Scientist: The starting design is a nanobody against a thioredoxin family protein from Microbacteriaceae, with residues numbered sequentially along each chain.

Starting design: QVQLQESGGGLVQAGGSLRLSCAASGRTSSIVYMGWFRQAPGKEREFVAAINWSGGSTNYADSVKGRFTISRDNAKNTVYLQMNSLKPEDTAVYYCAAEARISPTTRYFYWGQGTQVTVSS

Target: MKLLFFASSFCEPCIQTRAVLDQASTLVPALTIAELDAVSHEAEAERAGIRSTPTVIVLDQDDAEVFRAEGVPTLNQVLVALAKAV

How does the nanobody sit?

Colleague: All structures and binding outcomes here are computational predictions, with no experimental measurements behind them. The binder surrounds F10, on a target loop, with Y33, F37, A50, A97, E99 and F109. Binder Y33 also hydrogen-bonds to target D37, while S57 and N59 in CDR2 meet target S40 and V39, respectively. In CDR3, T105 rests against D22 on a target helix, and R107 forms a salt bridge with target E35.

Scientist: What does A97→F in CDR3 do?

Colleague: It is predicted to weaken binding sharply. The binder's alanine lies against target F10, and with phenylalanine there is no reliable placement on the target. A second ring probably competes for the space F10 needs. The starting sequence remains the working design.

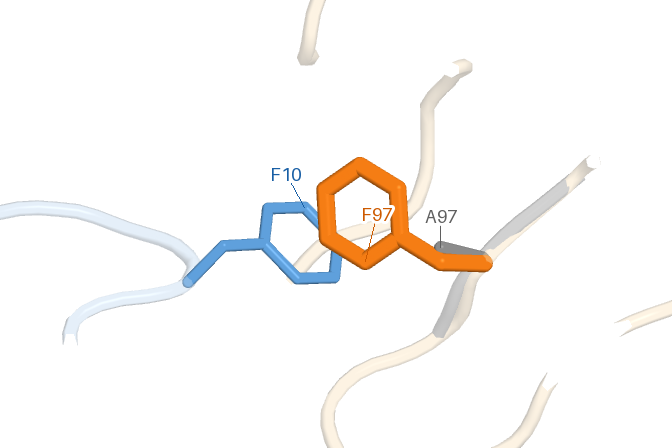
A97→F laid onto the earlier pose near target F10, with the old side chain gray, the new one orange and target residues blue. Here and below, any dashes link polar atoms that lie close in one sampled model; only those that persist from model to model count as bonds in the text.

Scientist: How about Y33→V/S57→D, in CDR1 and CDR2?

Colleague: That design underperforms badly in silico. Valine still touches target S9 and F10 but cannot make the tyrosine's hydrogen bond to D37. Aspartate meets target S40 without the serine's hydrogen bond, and binder A50 loses contact with F10. Either mutation could be responsible, and neither is kept.

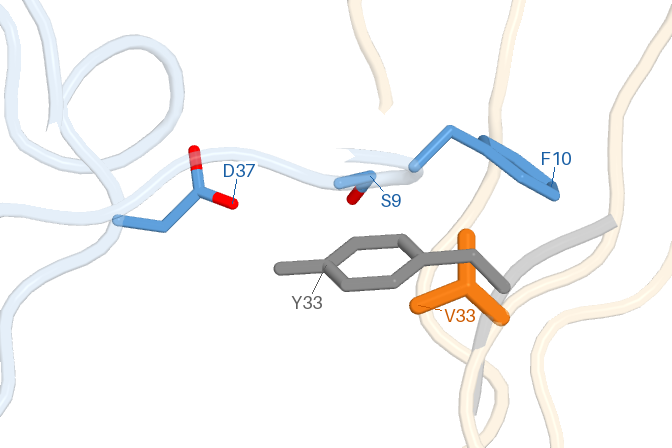
Y33→V beside target S9, F10 and D37.

Scientist: And A98→S/T105→G, both in CDR3?

Colleague: Predicted affinity is higher, and this becomes the working design. Binder position 98 only grazes target F10, before and after. Glycine trades the threonine's packing on target D22 for light contact with I15, R18, A19 and D22, while binder S57 loses its hydrogen bond to S40. These contacts don't explain the gain, and neither mutation can be credited alone.

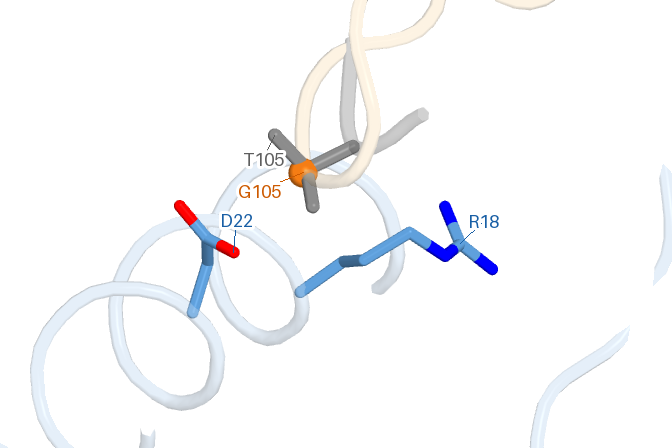
T105→G beside target R18 and D22.

Scientist: What happens with Y33→H/T58→A?

Colleague: It underperforms the working design in silico and is set aside. Histidine keeps a ring against target S9 and F10 but lacks the hydrogen bond to D37. Position 58 in CDR2 only brushes target V39 either way, and binder S57 regains its bond to S40. The lost D37 bond is a plausible cause, though the two mutations aren't separated.

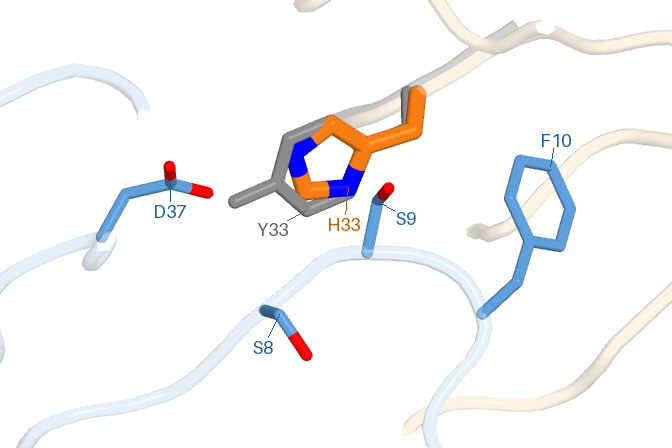
Y33→H with target S8, S9, F10 and D37.

Scientist: What about Y33→F/M34→V, neighbors in CDR1?

Colleague: Predicted affinity is much lower, so both are dropped. Phenylalanine preserves packing on target S9 and F10 but has no hydroxyl to offer D37. Binder position 34 hardly touches F10 with either residue. The missing hydroxyl may matter, although valine could also disturb the nanobody's own packing.

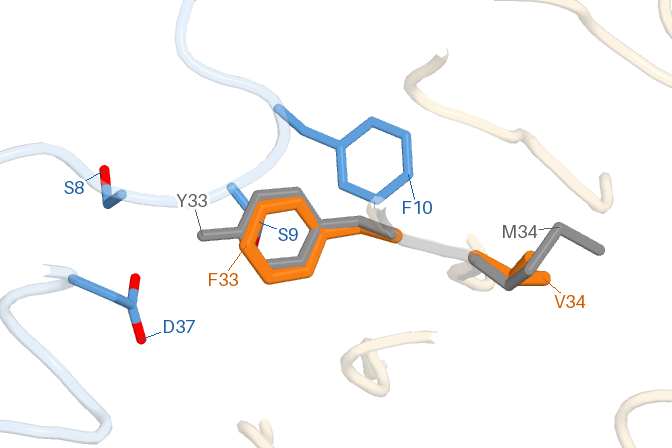
Y33→F/M34→V near target S8, S9, F10 and D37.

Scientist: How does G55→D/Y108→E fare?

Colleague: The pair is predicted to strengthen binding and joins the working design. In CDR2, glycine has no lasting target contact, whereas aspartate hydrogen-bonds to target S40, and binder S57 recovers its own bond to that serine. Position 108 in CDR3 makes no consistent contact before or after. The polar contacts around S40 offer an explanation, but a contribution from the glutamate can't be excluded.

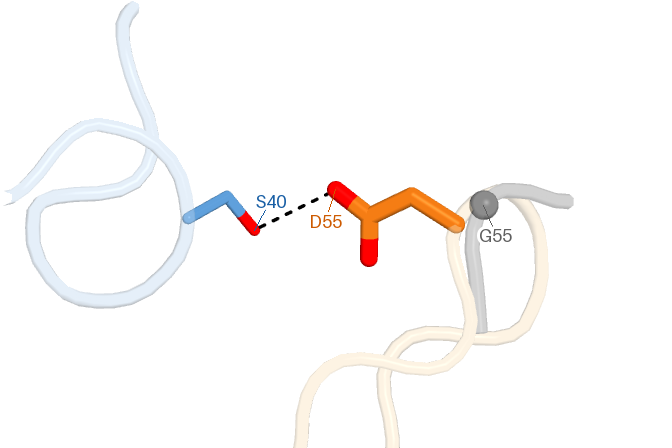
G55→D beside target S40.

Scientist: What does Y33→P do?

Colleague: It underperforms by a wide margin in silico. In the working design, the tyrosine lies against target S8, S9, F10 and D37 and hydrogen-bonds to D37. The proline design has no dependable pose. Proline lacks that reach and hydrogen-bonding group, and may also distort the binder's backbone. Tyrosine stays.

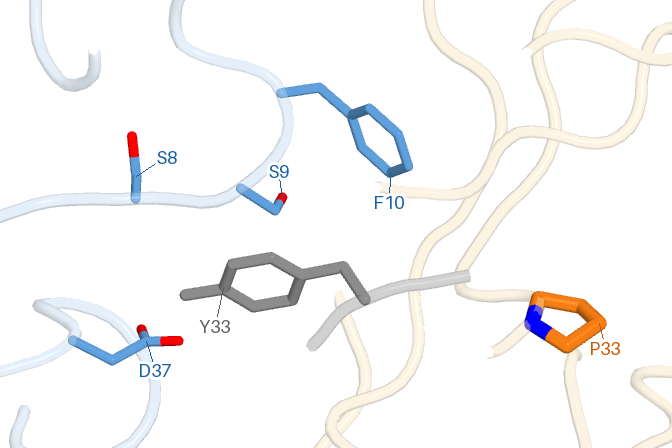
Y33→P laid onto the earlier pose near target S8, S9, F10 and D37.

Scientist: And S98→Q in CDR3?

Colleague: Predicted affinity is essentially unchanged. Serine and glutamine both just skim target F10, which suggests that this binder side chain contributes little directly to the interface. The working design keeps serine.

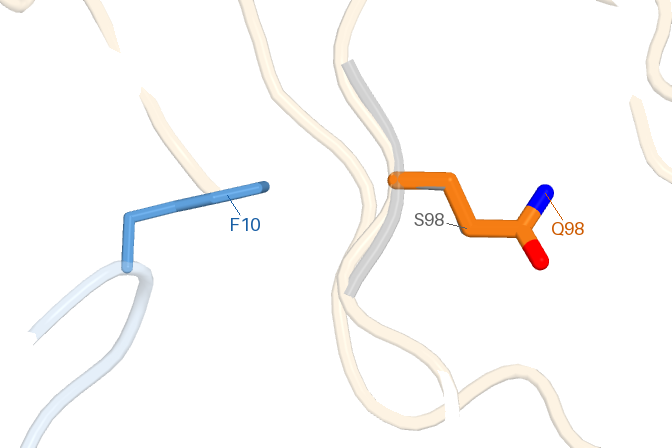
S98→Q near target F10.

Scientist: What about R107→Y in the same loop?

Colleague: It is predicted to weaken binding greatly. Arginine packs against target I15 and R18 and pairs with E35, despite the like charge of R18 nearby. With tyrosine, the binding pose is uncertain. A neutral ring cannot replace the salt bridge, which probably outweighs any repulsion relieved. Arginine is retained.

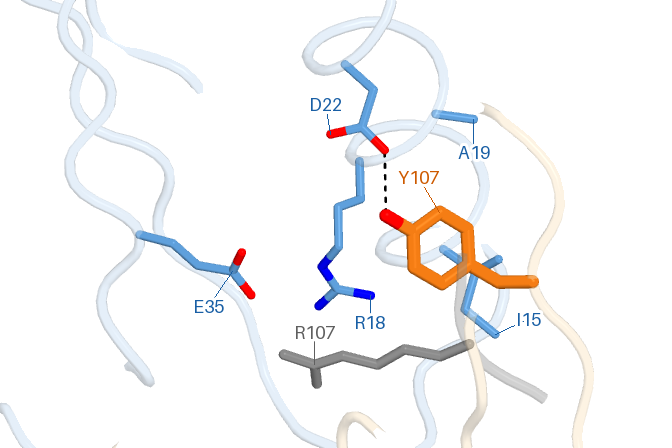
R107→Y with target I15, R18, A19, D22 and E35.

Scientist: How does Y33→L/D55→Y compare?

Colleague: Its predicted affinity is far lower. The mutations remove the two binder side chains that hydrogen-bond to target D37 and, from position 55, to S40. No trustworthy pose emerges to show what replaces them. Leucine cannot supply the D37 bond, but the blame can't be divided. Neither is adopted.

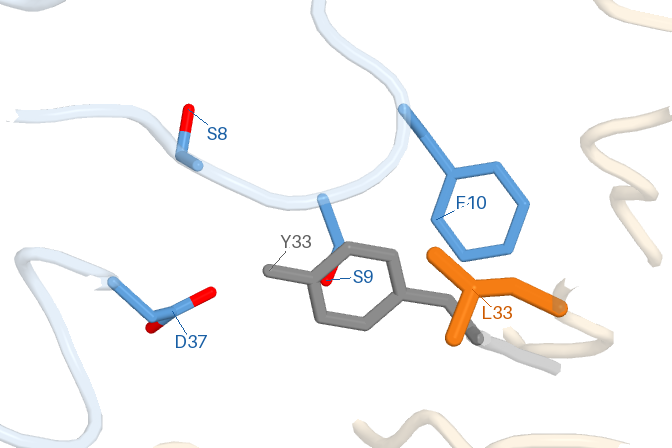
Y33→L near target S8, S9, F10 and D37.

Scientist: What happens with A50→L in CDR2?

Colleague: The design underperforms heavily in silico, so alanine stays. Alanine contacts target F10, and leucine reaches both F10 and S9, but binder S57 loses its hydrogen bond to S40. The larger side chain may push the surfaces out of register. Touching more of the target doesn't necessarily mean fitting it better.

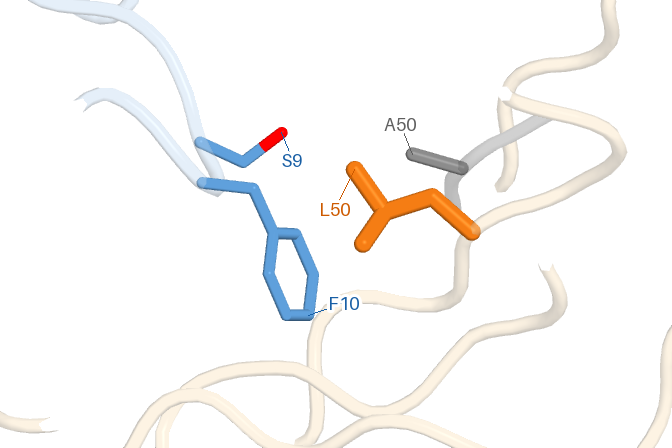
A50→L beside target S9 and F10.

Scientist: And Y33→H on its own?

Colleague: That is predicted to weaken binding and isn't kept. Histidine holds on to target S9 and F10 but gives up the tyrosine's packing on S8 and D37, along with the hydrogen bond. Here the loss belongs to binder position 33, and the shorter ring probably spans this target loop less well.

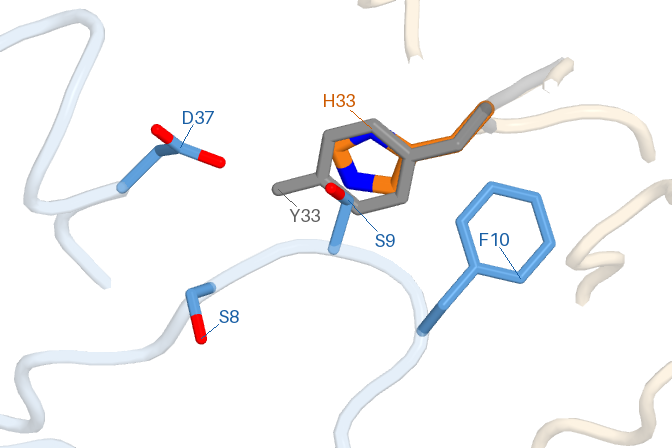
Y33→H with target S8, S9, F10 and D37.

Scientist: What about Y33→N/E99→Y?

Colleague: Predicted affinity falls steeply, and the working design stands. Binder E99 in CDR3 normally packs against target F10 and hydrogen-bonds to its backbone, while Y33 bonds to D37. The new design has no convincing pose. Changing two of the polar contacts around F10 may be too disruptive, though their separate effects are unknown.

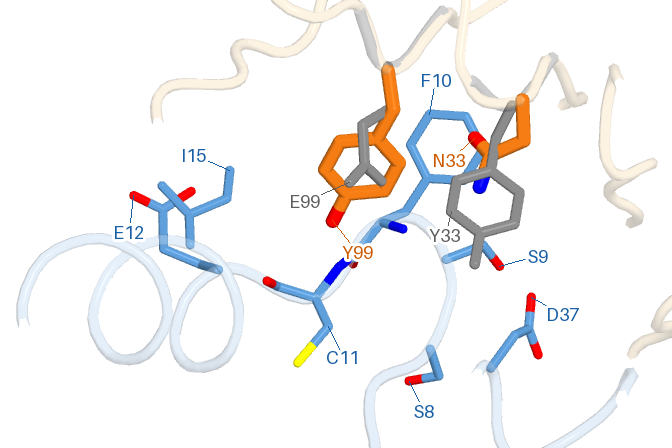
Y33→N/E99→Y laid onto the earlier pose near target S8, S9, F10, C11, E12, I15 and D37.

Scientist: How does G35→N/R107→W do?

Colleague: It underperforms severely in silico and is discarded. Binder G35 in CDR1 lies at the edge of contact with target F10, and R107 supplies the salt bridge to target E35. The mutated nanobody can't be placed with confidence. Asparagine may crowd F10, and tryptophan removes the positive charge, so either could account for this.

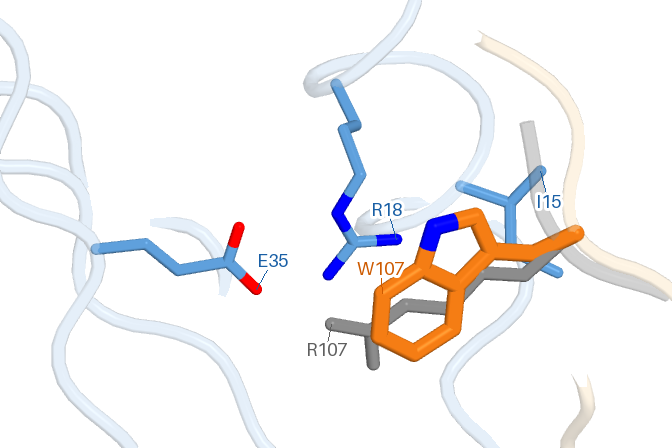
R107→W laid onto the earlier pose near target I15, R18 and E35.

Scientist: And Y33→H/D55→L?

Colleague: Predicted affinity is lower, and neither carries forward. This time histidine does hydrogen-bond to target D37 and touches S9 and F10, though it lacks the tyrosine's packing on S8 and D37. Leucine only grazes target S40, losing the aspartate's bond, while binder S57 gains packing there. A bond to D37 alone appears insufficient to offset these losses.

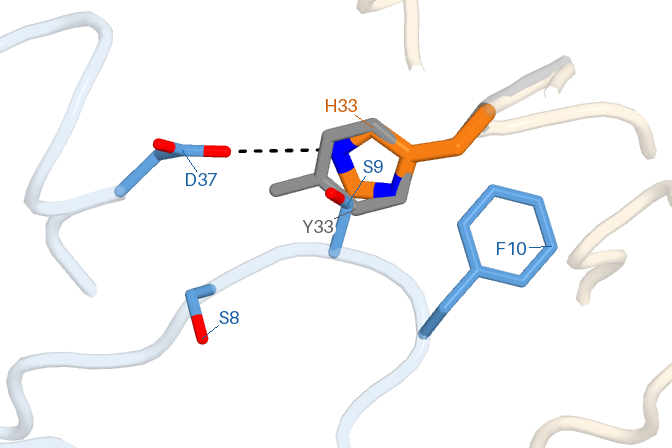
Y33→H with target S8, S9, F10 and D37.

Scientist: What does G105→W in CDR3 do?

Colleague: It outperforms the working design in silico and takes its place. Glycine only brushes target R18, A19 and D22. Tryptophan packs against R18, L21 and D22 on the helix, reaches target I33 on a strand, and hydrogen-bonds to D22. Its broad ring probably covers a partly hydrophobic patch, while the ring NH suits the acidic neighbor.

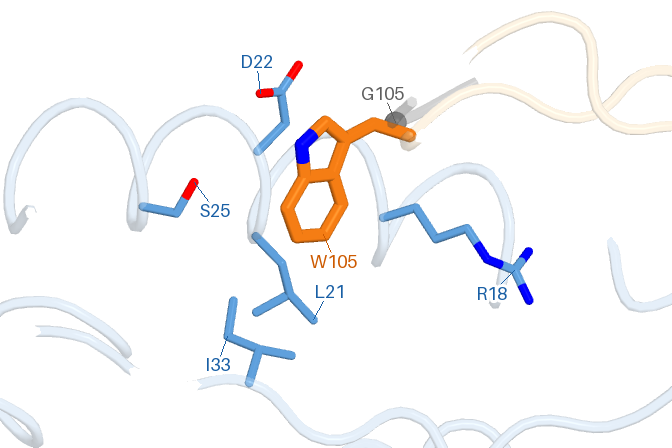
G105→W with target R18, L21, D22, S25 and I33.

Scientist: What about R107→N/F109→G?

Colleague: The pair is predicted to weaken binding substantially and is not adopted. Arginine contacts target I15, R18 and E35, and phenylalanine lies against F10 and I15. Without them, no reliable pose is found. The design likely suffers from losing a salt bridge and hydrophobic cover together, in unknown proportions.

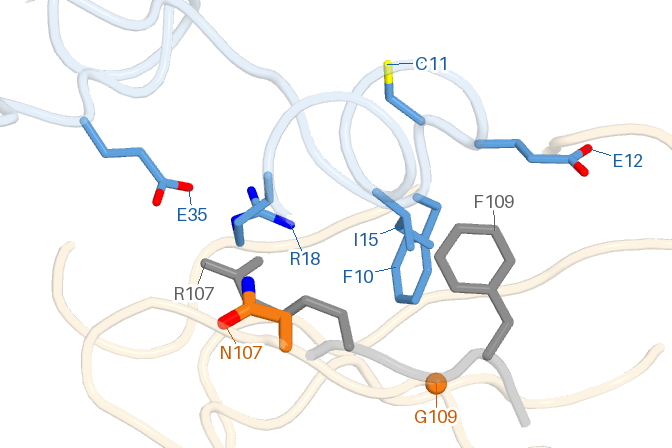
R107→N/F109→G near target F10, C11, E12, I15, R18 and E35.

Scientist: How about G35→W/R107→F?

Colleague: Predicted affinity is far lower, so the working design is unchanged. A bulky ring replaces the binder glycine that skirts target F10, and a neutral ring replaces the arginine paired with target E35. The resulting pose is too uncertain to read. Crowding and the lost charge are both plausible causes.

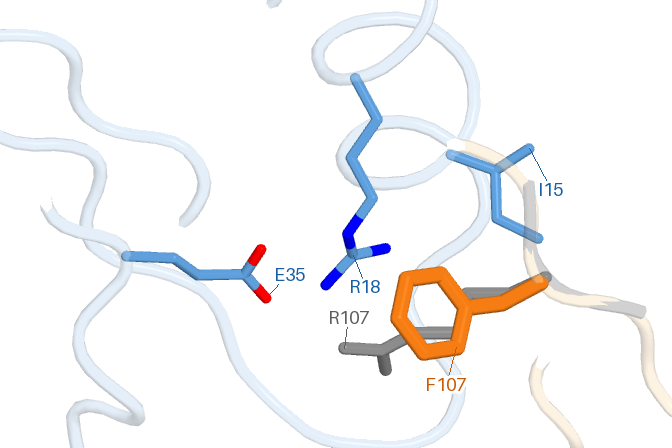
R107→F laid onto the earlier pose near target I15, R18 and E35.

Scientist: And M34→Q/S57→V?

Colleague: It performs about the same in silico and isn't carried forward. Binder position 34 remains marginal to target F10. Valine exchanges the serine's hydrogen bond to target S40 for packing on V39 and S40. That may be an even trade, suggesting this particular bond is replaceable.

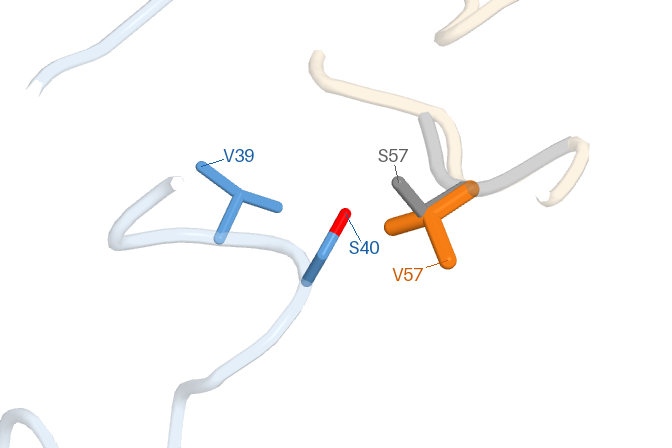
S57→V beside target V39 and S40.

Scientist: Which design comes out best overall?

Colleague: The one carrying G55→D/A98→S/T105→W/Y108→E relative to the start. Its predicted affinity is much higher than the starting design's, and its interface is modelled with confidence.

Final design: QVQLQESGGGLVQAGGSLRLSCAASGRTSSIVYMGWFRQAPGKEREFVAAINWSDGSTNYADSVKGRFTISRDNAKNTVYLQMNSLKPEDTAVYYCASEARISPWTREFYWGQGTQVTVSS

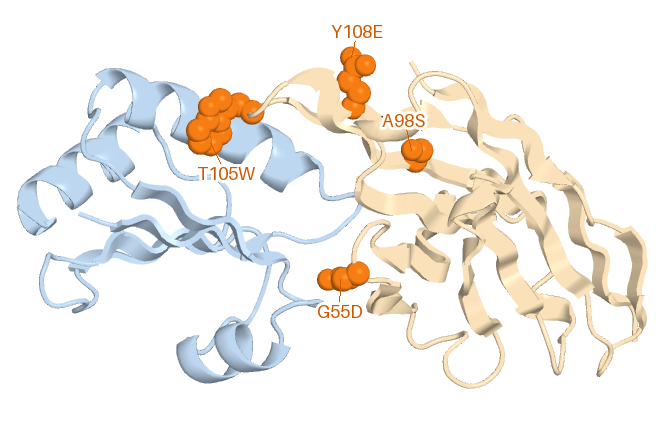
The final complex, with the target pale blue, the binder pale orange and side chains that differ from the start as orange spheres.

Scientist: So what does this target want from a binder?

Colleague: The predictions favor a close-fitting pocket for target F10, lined by binder Y33, F37, E99 and F109, with small alanines at 50 and 97. Tyrosine suits binder position 33, apparently because it combines broad packing with a hydrogen bond to target D37. Every design replacing it does worse.

Along the target helix, they favor arginine at 107, paired with target E35, and tryptophan at 105, covering target L21 and I33 while bonding to D22. Target S40 takes hydrogen bonds from binder N52, D55 and S57, although valine at 57 appears tolerable, and N59 packs against target V39. Binder position 98 accepts serine or glutamine.

The predictions argue against enlarging the alanines beside F10, shortening Y33, or putting a neutral residue at 107. Keeping binder G35, E99 and F109 is also prudent, though they change only alongside other mutations. Added bulk is favored at 105, where the target seems to have room for it.